Antibody variants against uroporphyrin-III methyltransferase

The target is uroporphyrin-III methyltransferase: MIIHCKRAYEAASAGDGQRFLVDRLWPRGVSREQLQAQWLKDVAPSTELRQWFDHRAERWDAFRQRYQQELAAHPQLLAPLRDALDAGPVTLVYGARDTEHNQAVALREYLLSHPRRTP

The starting antibody Fv is: VH: QVQLVQSGAEVKKPGSSVKVSCKASGYTFAFHYTHWVRQAPGQGLEWMGEIQLTYDETDYNQRFKGRVTITADESTSTAYMELSSLRSEDTAVYYCAREEPGMSTALDIWGQGTLVTVSS VL: DIVMTQTPLSLSVTPGQPASISCRSSQSVISVYGSNSLHWYLQKPGQSPQLLIYEGSKRFSGVPDRFSGSGSGTDFTLKISRVEAEDVGVYYCMQGKEYPFTFGQGTKLEIK

Predicted starting complex, target first:
């Protein structure tokens, strides 16, 4: 499984494979032509969780655990991502400035540790 | 279809407040920015502020110095703009407008406008 | 604040003739990823503004192809290739790059 994480403001490249925006909001100022991603707003963290996290790095460990619990509670929402991974690379697109502490990183961790074929 | 419908015209005295409503239909209100823009008689357009419900974000034109408050109610898909300490210079048509995602802050759908008249 | 300056402020055009409206910003309106956050609106008499052109040059859905936008950064132009009676009204440019969002003064288009 090849899963990339890219900021919405970075150019798409051929190696990205299928691109998915994992934010509840569209990155402001980014055109549809530039983003070239399927918008998976329901896979993104809940509004409450994102507001509580508020990009505060000291909250990262708690955010990661809580978001992965949200993902585990609604496994059907991951079907587009899992289908795309069966076909090739996937890129998780996000808007946050922090490239290490964001929801795309946590989602990547979850997908790598919970492959479709693992009970 | 997609539309914004605003509350009716109001006549107010100086020093009072007005609250204008803007009801959205035909789209997911919480995922869009909603803007407020006013136009004094015979004048141009002036941006007042915006709201986005998903992350509870608001921004205001500082020209209004805290006299403007923008709120919204997701359950009714309605945005509100309240302007306090009204002056005669606040006589204007007040518009709400939607920002469409992926169009770099363009305002694609506008309400019909609400005339607010401030007179003694 | 980014000041938006439109010229001319008033324009009188014979039907079927072209029209051109300039919008100049005091600072670049290019977003951090290279899109022009510059939009054109028409307000017909007695109506709300309506979007014509977004991101400097993209025609909004349903806008006739006689309308075109060009420019980048600080200098933008709206052109109407053949003015029709329905094109009368006030044209505004708007920047949405930084707060507060600001409009040009407006250009009133009339039929001669």
């Amino acid at each position: 499984m090849i899963i990339h994480c890219k900021r919405a403001y970075e150019a798409a490249s051929a190696g990205d494979g299928q691109r998915f925006l994992v934010d509840r909001l569209w990155p402001r100022g980014v055109s549809r032509e530039q983003l070239q991603a399927q918008w998976l707003k329901d896979v993104a963290p809940s509004t409450e969780l994102r507001q509580w996290f508020d990009h505060r790095a000291e909250r990262w460990d708690a955010f990661r655990q809580r978001y992965q619990q949200e993902l585990a509670a609604h496994p059907q929402l991951l079907a587009p991502l899992r289908d795309a991974l069966d076909a090739g690379p996937v890129t998780l697109v996000y808007g946050a400035r922090d490239t290490e502490h964001n929801q795309a990183v946590a989602l990547r961790e979850y997908l790598l540790s919970h492959p479709r074929r693992t009970p | 279809q997609v539309q914004l419908v605003q509350s009716g015209a109001e006549v107010k005295k100086p020093g009072s407040s007005v609250k204008v409503s803007c009801k959205a239909s035909g789209y997911t209100f919480a995922f869009h920015y909603t803007h407020w823009v006013r136009q004094a008689p015979g004048q141009g357009l002036e941006w007042m502020g915006e709201i986005q419900l998903t992350y509870d974000e608001t921004d205001y034109n500082q020209r209004f110095k805290g006299r403007v408050t923008i709120t919204a109610d997701e359950s009714t898909s309605t945005a509100y703009m309240e302007l306090s300490s009204l002056r005669s210079e606040d006589t204007a048509v007040y518009y709400c407008a939607r920002e469409e995602p992926g169009m770099s802050t363009a305002l694609d759908i506008w309400g019909q406008g609400t005339l607010v008249t401030v007179s003694s | 604040d980014i000041v938006m300056t439109q010229t001319p402020l008033s324009l009188s055009v014979t039907p079927g003739q072209p029209a051109s409206i300039s919008c100049r910003s005091s600072q670049s309106v290019i977003s951090v990823y290279g899109s022009n956050s510059l939009h054109w609106y028409l307000q017909k008499p007695g109506q709300s503004p309506q979007l014509l052109i977004y991101e400097g040059s993209k025609r909004f859905s349903g806008v006739p192809d006689r309308f075109s936008g060009s420019g980048s950064g600080t200098d933008f132009t709206l052109k109407i290739s053949r003015v029709e009676a329905e094109d009368v009204g006030v044209y505004y440019c708007m920047q949405g790059k930084e707060y507060p969002f600001t409009f040009g003064q407006g250009t009133k288009l009339e039929i001669k």

All structures and effects on binding here are computed predictions, and none has been measured.

The first trial puts aspartate in place of H:Glu100 and arginine in place of L:Glu55 (H: and L: mark the antibody's heavy and light chains, each numbered sequentially; target residues have no prefix). H:Glu100 forms a salt bridge with Arg32, while L:Glu55 only grazes Ser31. The pair is predicted to weaken affinity, so the starting design remains the current lead. The variant cannot be placed on the target with confidence, which leaves the cause open.

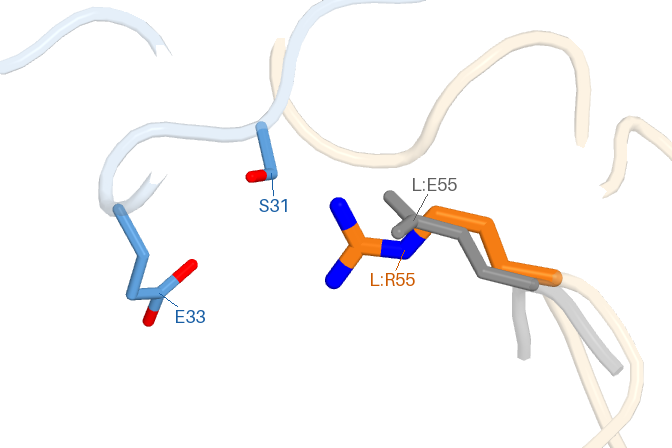
Arginine in place of L:Glu55 near Ser31 and Glu33, with the old side chain gray, the new one orange and target residues blue. Only one of the repeated predictions is pictured each time, with dashes for its possible hydrogen bonds; the description keeps to bonds found in a majority of the models.

Trial 2 puts leucine in place of H:Thr105, which rests against Arg28 from the third heavy-chain loop. This variant's predicted affinity rises, and it becomes the current lead. Leucine meets the same arginine, and its larger hydrocarbon side chain probably covers the nonpolar stem better.

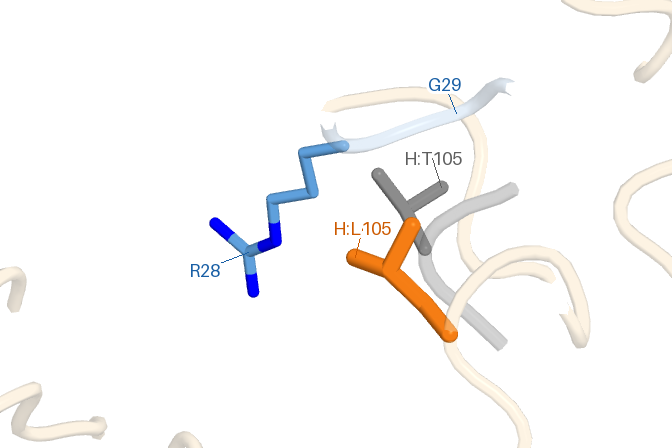
Leucine in place of H:Thr105, with Arg28 and Gly29.

Trial 3 combines histidine in place of L:Lys58, which salt-bridges Glu33, with glutamate in place of L:Tyr99, which hydrogen-bonds to Arg28. Built into the current lead, these changes roughly preserve modelled binding and are not kept. Both interactions fade to glancing contacts. A new hydrogen bond from L:Ser31 to the Gly29 backbone may compensate.

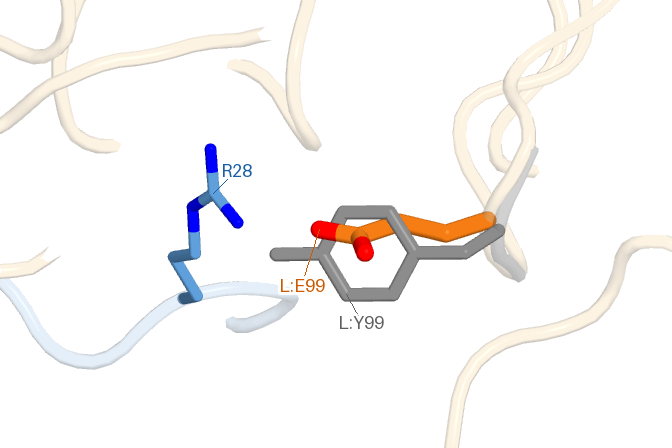
Glutamate in place of L:Tyr99 near Arg28, with the old binder laid onto the new pose.

Trial 4 puts leucine in place of L:Tyr33, a residue in the first light-chain loop that lies against Tyr9, Gly29 and Val30 and makes a backbone hydrogen bond to Gln34. The computed outcome is an improvement, and the change is kept. Leucine retains that bond and nestles against Tyr9, Val30 and Gln34, while L:Ser31 bonds to the Gly29 backbone. A smaller side chain that is still hydrophobic may let the loop settle better.

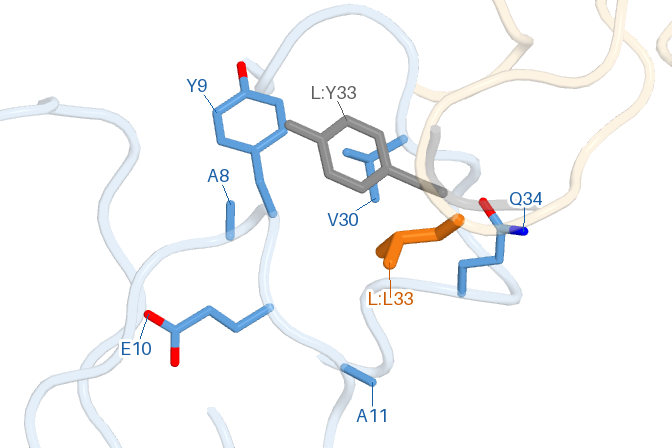
Leucine in place of L:Tyr33 near Tyr9, Val30 and Gln34, with the old binder laid onto the new pose.

Trial 5 puts proline in place of H:Leu105, which covers Arg28, and leucine in place of L:Ser37, which has no consistent partner on the target. Together they weaken predicted affinity and are dropped. L:Leu37 reaches Gly29, but proline hardly meets Arg28, and the backbone hydrogen bond between H:Gly102 and Arg32 disappears. Proline may distort the loop, though neither change is tested alone.

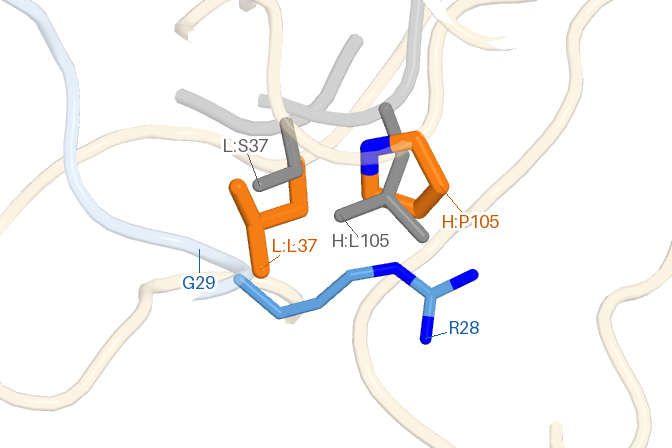
Proline in place of H:Leu105 and leucine in place of L:Ser37, with Arg28 and Gly29.

Trial 6 puts tyrosine in place of H:Thr54, which touches Leu25 from the second heavy-chain loop. Expected affinity stays about level, and the current lead stands. The tyrosine lies against Arg24, Thr47 and Arg50 and hydrogen-bonds to the Pro45 backbone. Those gains may be offset elsewhere, as H:Phe31 leaves Lys41 and L:Glu55 comes near the like-charged Glu33.

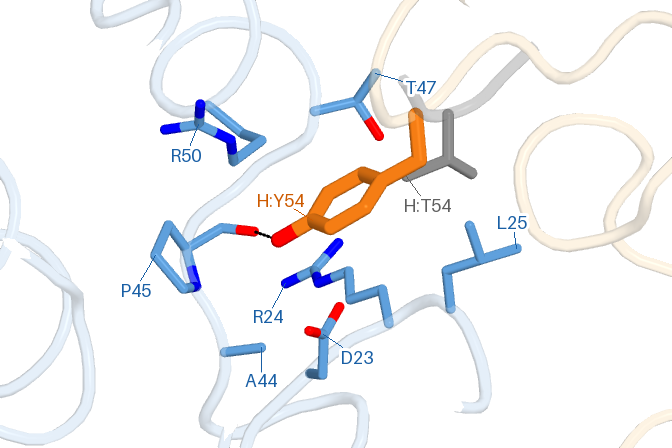
Tyrosine in place of H:Thr54, with Arg24, Leu25, Pro45, Thr47 and Arg50.

Trial 7 puts alanine in place of H:Glu99, which lies along Arg28 and forms a salt bridge with it. In the current lead, this change greatly loosens modelled binding and is discarded. Alanine makes no lasting contact with the target. The likely cost is leaving Arg28, surrounded by antibody side chains, without one of its neutralizing partners.

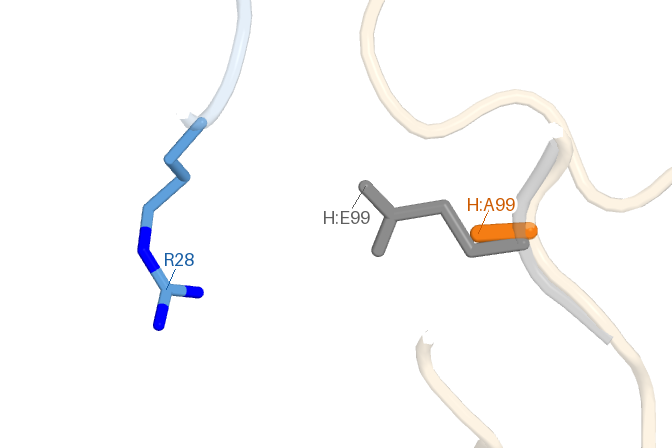
Alanine in place of H:Glu99, with Arg28.

Trial 8 puts alanine in place of H:Gly102, whose backbone bonds to that of Arg32, and tyrosine in place of H:Leu105, beside Arg28. The predicted outcome is a steep decline, and neither is kept. Alanine touches Trp26 and Arg32, and tyrosine spans Arg28 and Gly29, but the hydrogen bonds from H:Pro101 to Arg32 and from L:Ser31 to Gly29 are lost. Extra bulk at either position could be pushing the partners out of alignment.

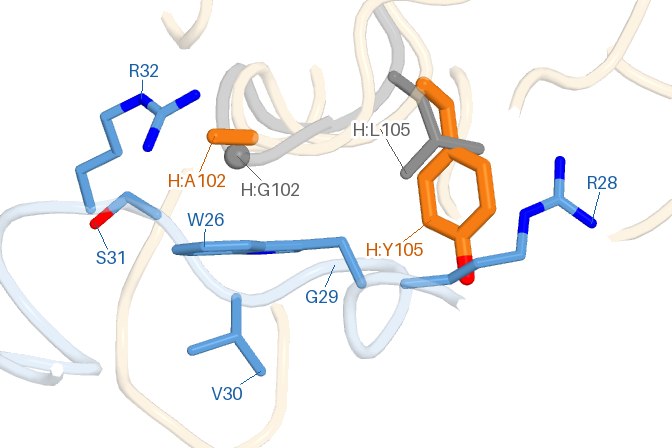
Alanine in place of H:Gly102 and tyrosine in place of H:Leu105, with Trp26, Arg28, Gly29 and Arg32.

Trial 9 puts lysine in place of H:Tyr33, which flanks Arg28 from the first heavy-chain loop. This lowers computed affinity, so tyrosine stays. Lysine still lies against the arginine, but the two positive charges probably repel.

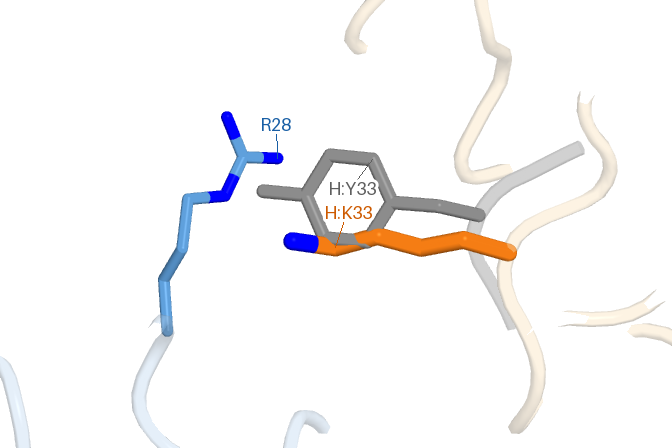
Lysine in place of H:Tyr33, with Arg28.

Trial 10 puts isoleucine in place of H:Ala30, which just brushes Leu25. The variant's predicted affinity is on a par with the current lead's, and it is set aside. Isoleucine only skims Thr47, suggesting that this position is too peripheral to matter much.

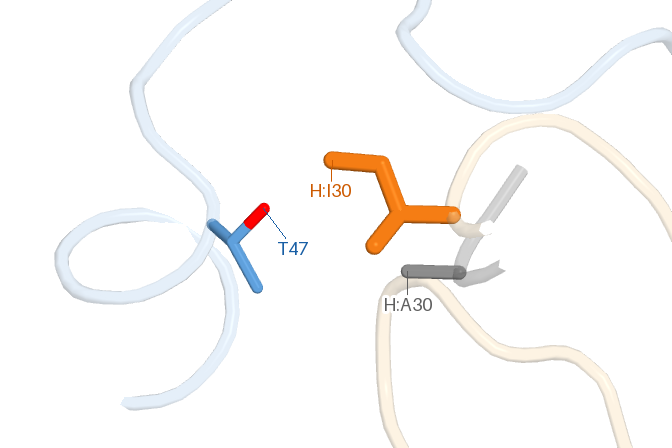
Isoleucine in place of H:Ala30, with Thr47.

Trial 11 puts glutamate in place of H:Phe31, which leans on Arg24 and Lys41, and leucine in place of L:Ser31, which bonds to the Gly29 backbone. Added to the current lead, the pair tightens modelled binding, and both are carried forward. Glutamate salt-bridges Lys41 and touches Leu25, while leucine rests on Gly29, although L:Ser35 loses its hydrogen bond to Gln34. The gain could come from matching a basic patch with an acid, from covering the glycine, or from both.

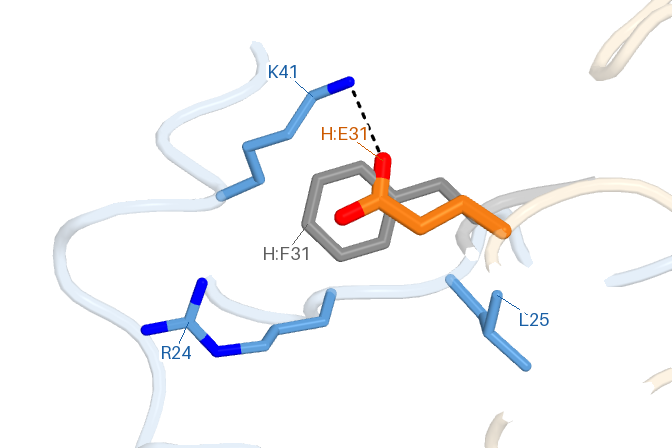
Glutamate in place of H:Phe31, with Arg24, Leu25 and Lys41.

Trial 12 puts valine in place of H:Tyr55 and tryptophan in place of L:Tyr99. The first tyrosine hydrogen-bonds to Asp23 and contacts Leu25 and Arg50, and the second bonds to Arg28. The computed outcome is essentially no change, so the current lead holds. Both replacements make only faint contact, which suggests that neither tyrosine is essential.

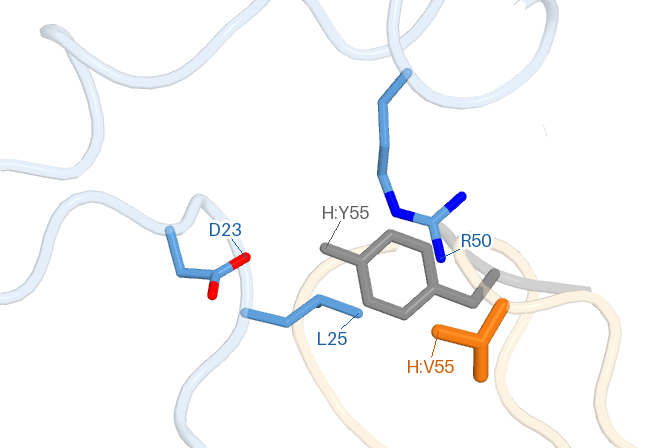
Valine in place of H:Tyr55, with Asp23, Leu25 and Arg50.

Trial 13 puts serine in place of L:Leu33, which sits among Tyr9, Val30 and Gln34. This is predicted to weaken affinity, and leucine stays. Serine keeps touching Val30 and adds hydrogen bonds to Gln34 and the Gly29 backbone, but gives up Tyr9. Polar bonds must compete with water, and here they apparently cannot replace hydrophobic contact.

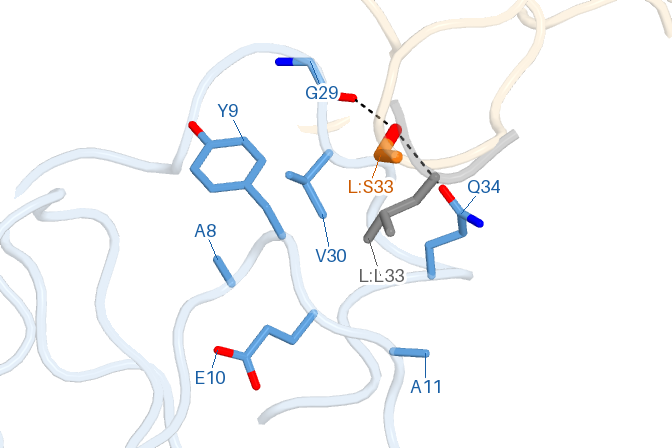
Serine in place of L:Leu33, with Tyr9, Gly29, Val30 and Gln34.

Trial 14 puts isoleucine in place of H:Gly102, the backbone partner of Arg32, and tyrosine in place of L:Phe101, which scarcely reaches Arg28. Expected affinity sinks far below that of the current lead, and both are dropped. Tyrosine hydrogen-bonds to Arg28 and isoleucine presses on Trp26 and Arg32, but Arg32 loses its salt bridge with H:Glu100 and its bond to H:Pro101. As in trial 8, a side chain at H:102 seems to crowd the site, though neither trial isolates it.

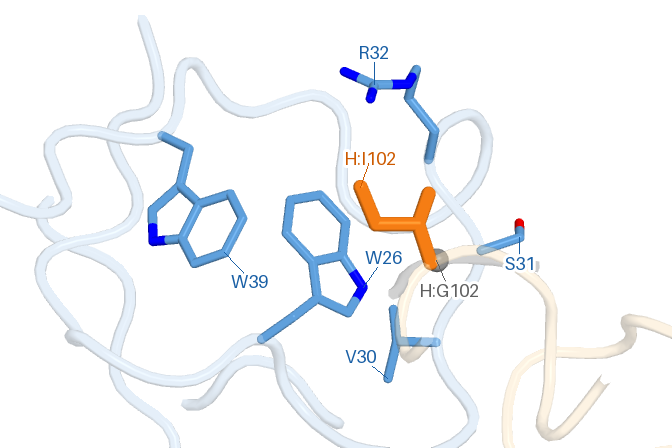
Isoleucine in place of H:Gly102, with Trp26, Arg32 and Trp39.

Trial 15 puts leucine in place of H:Gln52 and tyrosine in place of H:Thr54. Both old residues touch Leu25, and the threonine also makes a backbone hydrogen bond to Gln51. The predicted result is better binding, and this variant becomes the current lead. Both new residues meet Leu25, and the tyrosine extends across Arg24, Thr47 and Arg50, bonding to Arg50 through backbone and side chain. Tyrosine alone makes little difference in trial 6, so the benefit may depend on H:Leu52 or on the changes kept from trial 11.

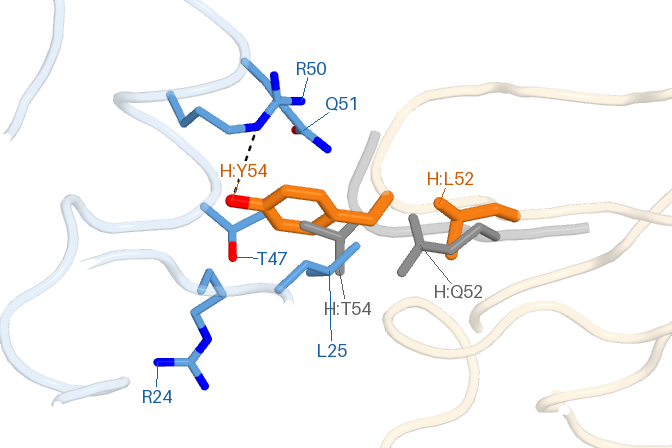
Leucine in place of H:Gln52 and tyrosine in place of H:Thr54, with Arg24, Leu25, Thr47, Arg50 and Gln51.

Trial 16 puts glutamate in place of H:Tyr55, which lies against Leu25 and Arg50. Introduced into the current lead, it leaves modelled binding much as it is and is not adopted. Glutamate still touches Leu25 and forms a salt bridge with Arg50, but H:Tyr54 loses its bonds to that arginine and H:Leu52 slips off Leu25. The trade appears to be even.

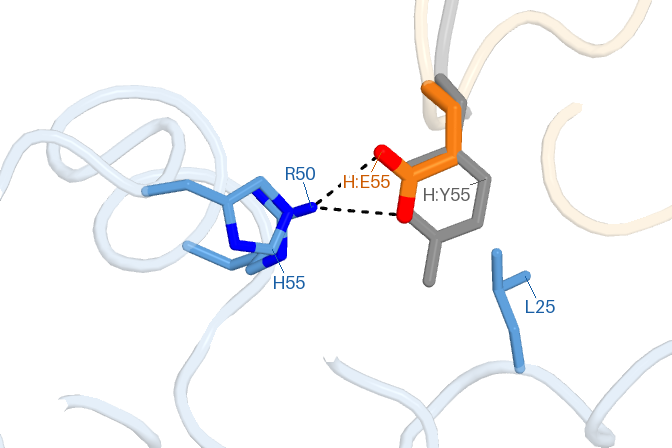
Glutamate in place of H:Tyr55, with Leu25, Arg50 and His55.

Trial 17 again puts lysine in place of H:Tyr33, which still flanks Arg28. The computed outcome is a decline, and tyrosine is retained. Lysine once more brings its charge against Arg28, and H:Tyr54 loses its bonds to Arg50. The same result in two backgrounds supports repulsion as the cause.

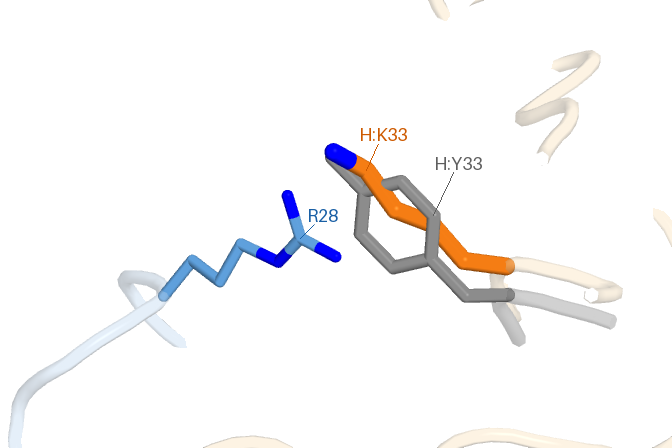
Lysine in place of H:Tyr33, with Arg28.

The best design overall comes from trial 15 and is predicted to bind far better than the start. It carries H:Glu31, H:Leu52, H:Tyr54, H:Leu105, L:Leu31 and L:Leu33.

Its sequence is: VH: QVQLVQSGAEVKKPGSSVKVSCKASGYTFAEHYTHWVRQAPGQGLEWMGEILLYYDETDYNQRFKGRVTITADESTSTAYMELSSLRSEDTAVYYCAREEPGMSLALDIWGQGTLVTVSS VL: DIVMTQTPLSLSVTPGQPASISCRSSQSVILVLGSNSLHWYLQKPGQSPQLLIYEGSKRFSGVPDRFSGSGSGTDFTLKISRVEAEDVGVYYCMQGKEYPFTFGQGTKLEIK

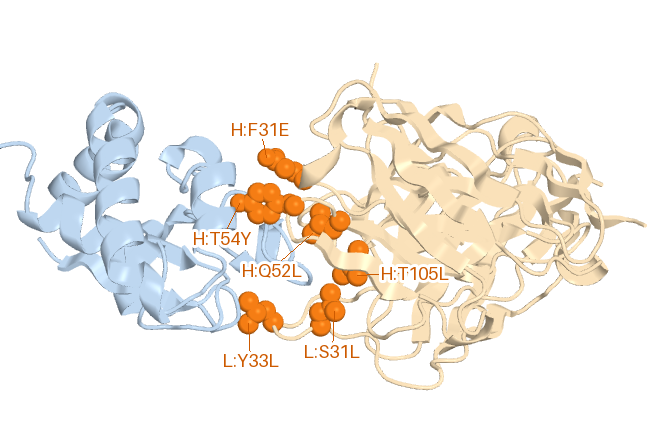
The final complex, with the target pale blue, the binder pale orange and side chains that differ from the start as orange spheres.

The predictions favor a binder built around Arg28, with acids at H:50 and H:99 to pair with its charge, and tyrosine at H:33 and leucine at H:105 to flank it. Arg32 is held by the backbone of H:Pro101 and H:Gly102, where glycine appears to leave the room needed. The best-ranked combination also offers an acid at H:31 to Arg24 and Lys41, leucine at H:52 to Leu25, and tyrosine at H:54 to the surface around Arg50. On the light chain, leucine suits L:33 better than tyrosine or serine does, and another leucine at L:31 covers Gly29.

H:30, H:55, L:58 and L:99 seem to tolerate the replacements tried. The predictions argue against removing the acid at H:99 or putting a positive charge at H:33 and, less certainly because the changes come in pairs, against a side chain at H:102 or proline at H:105.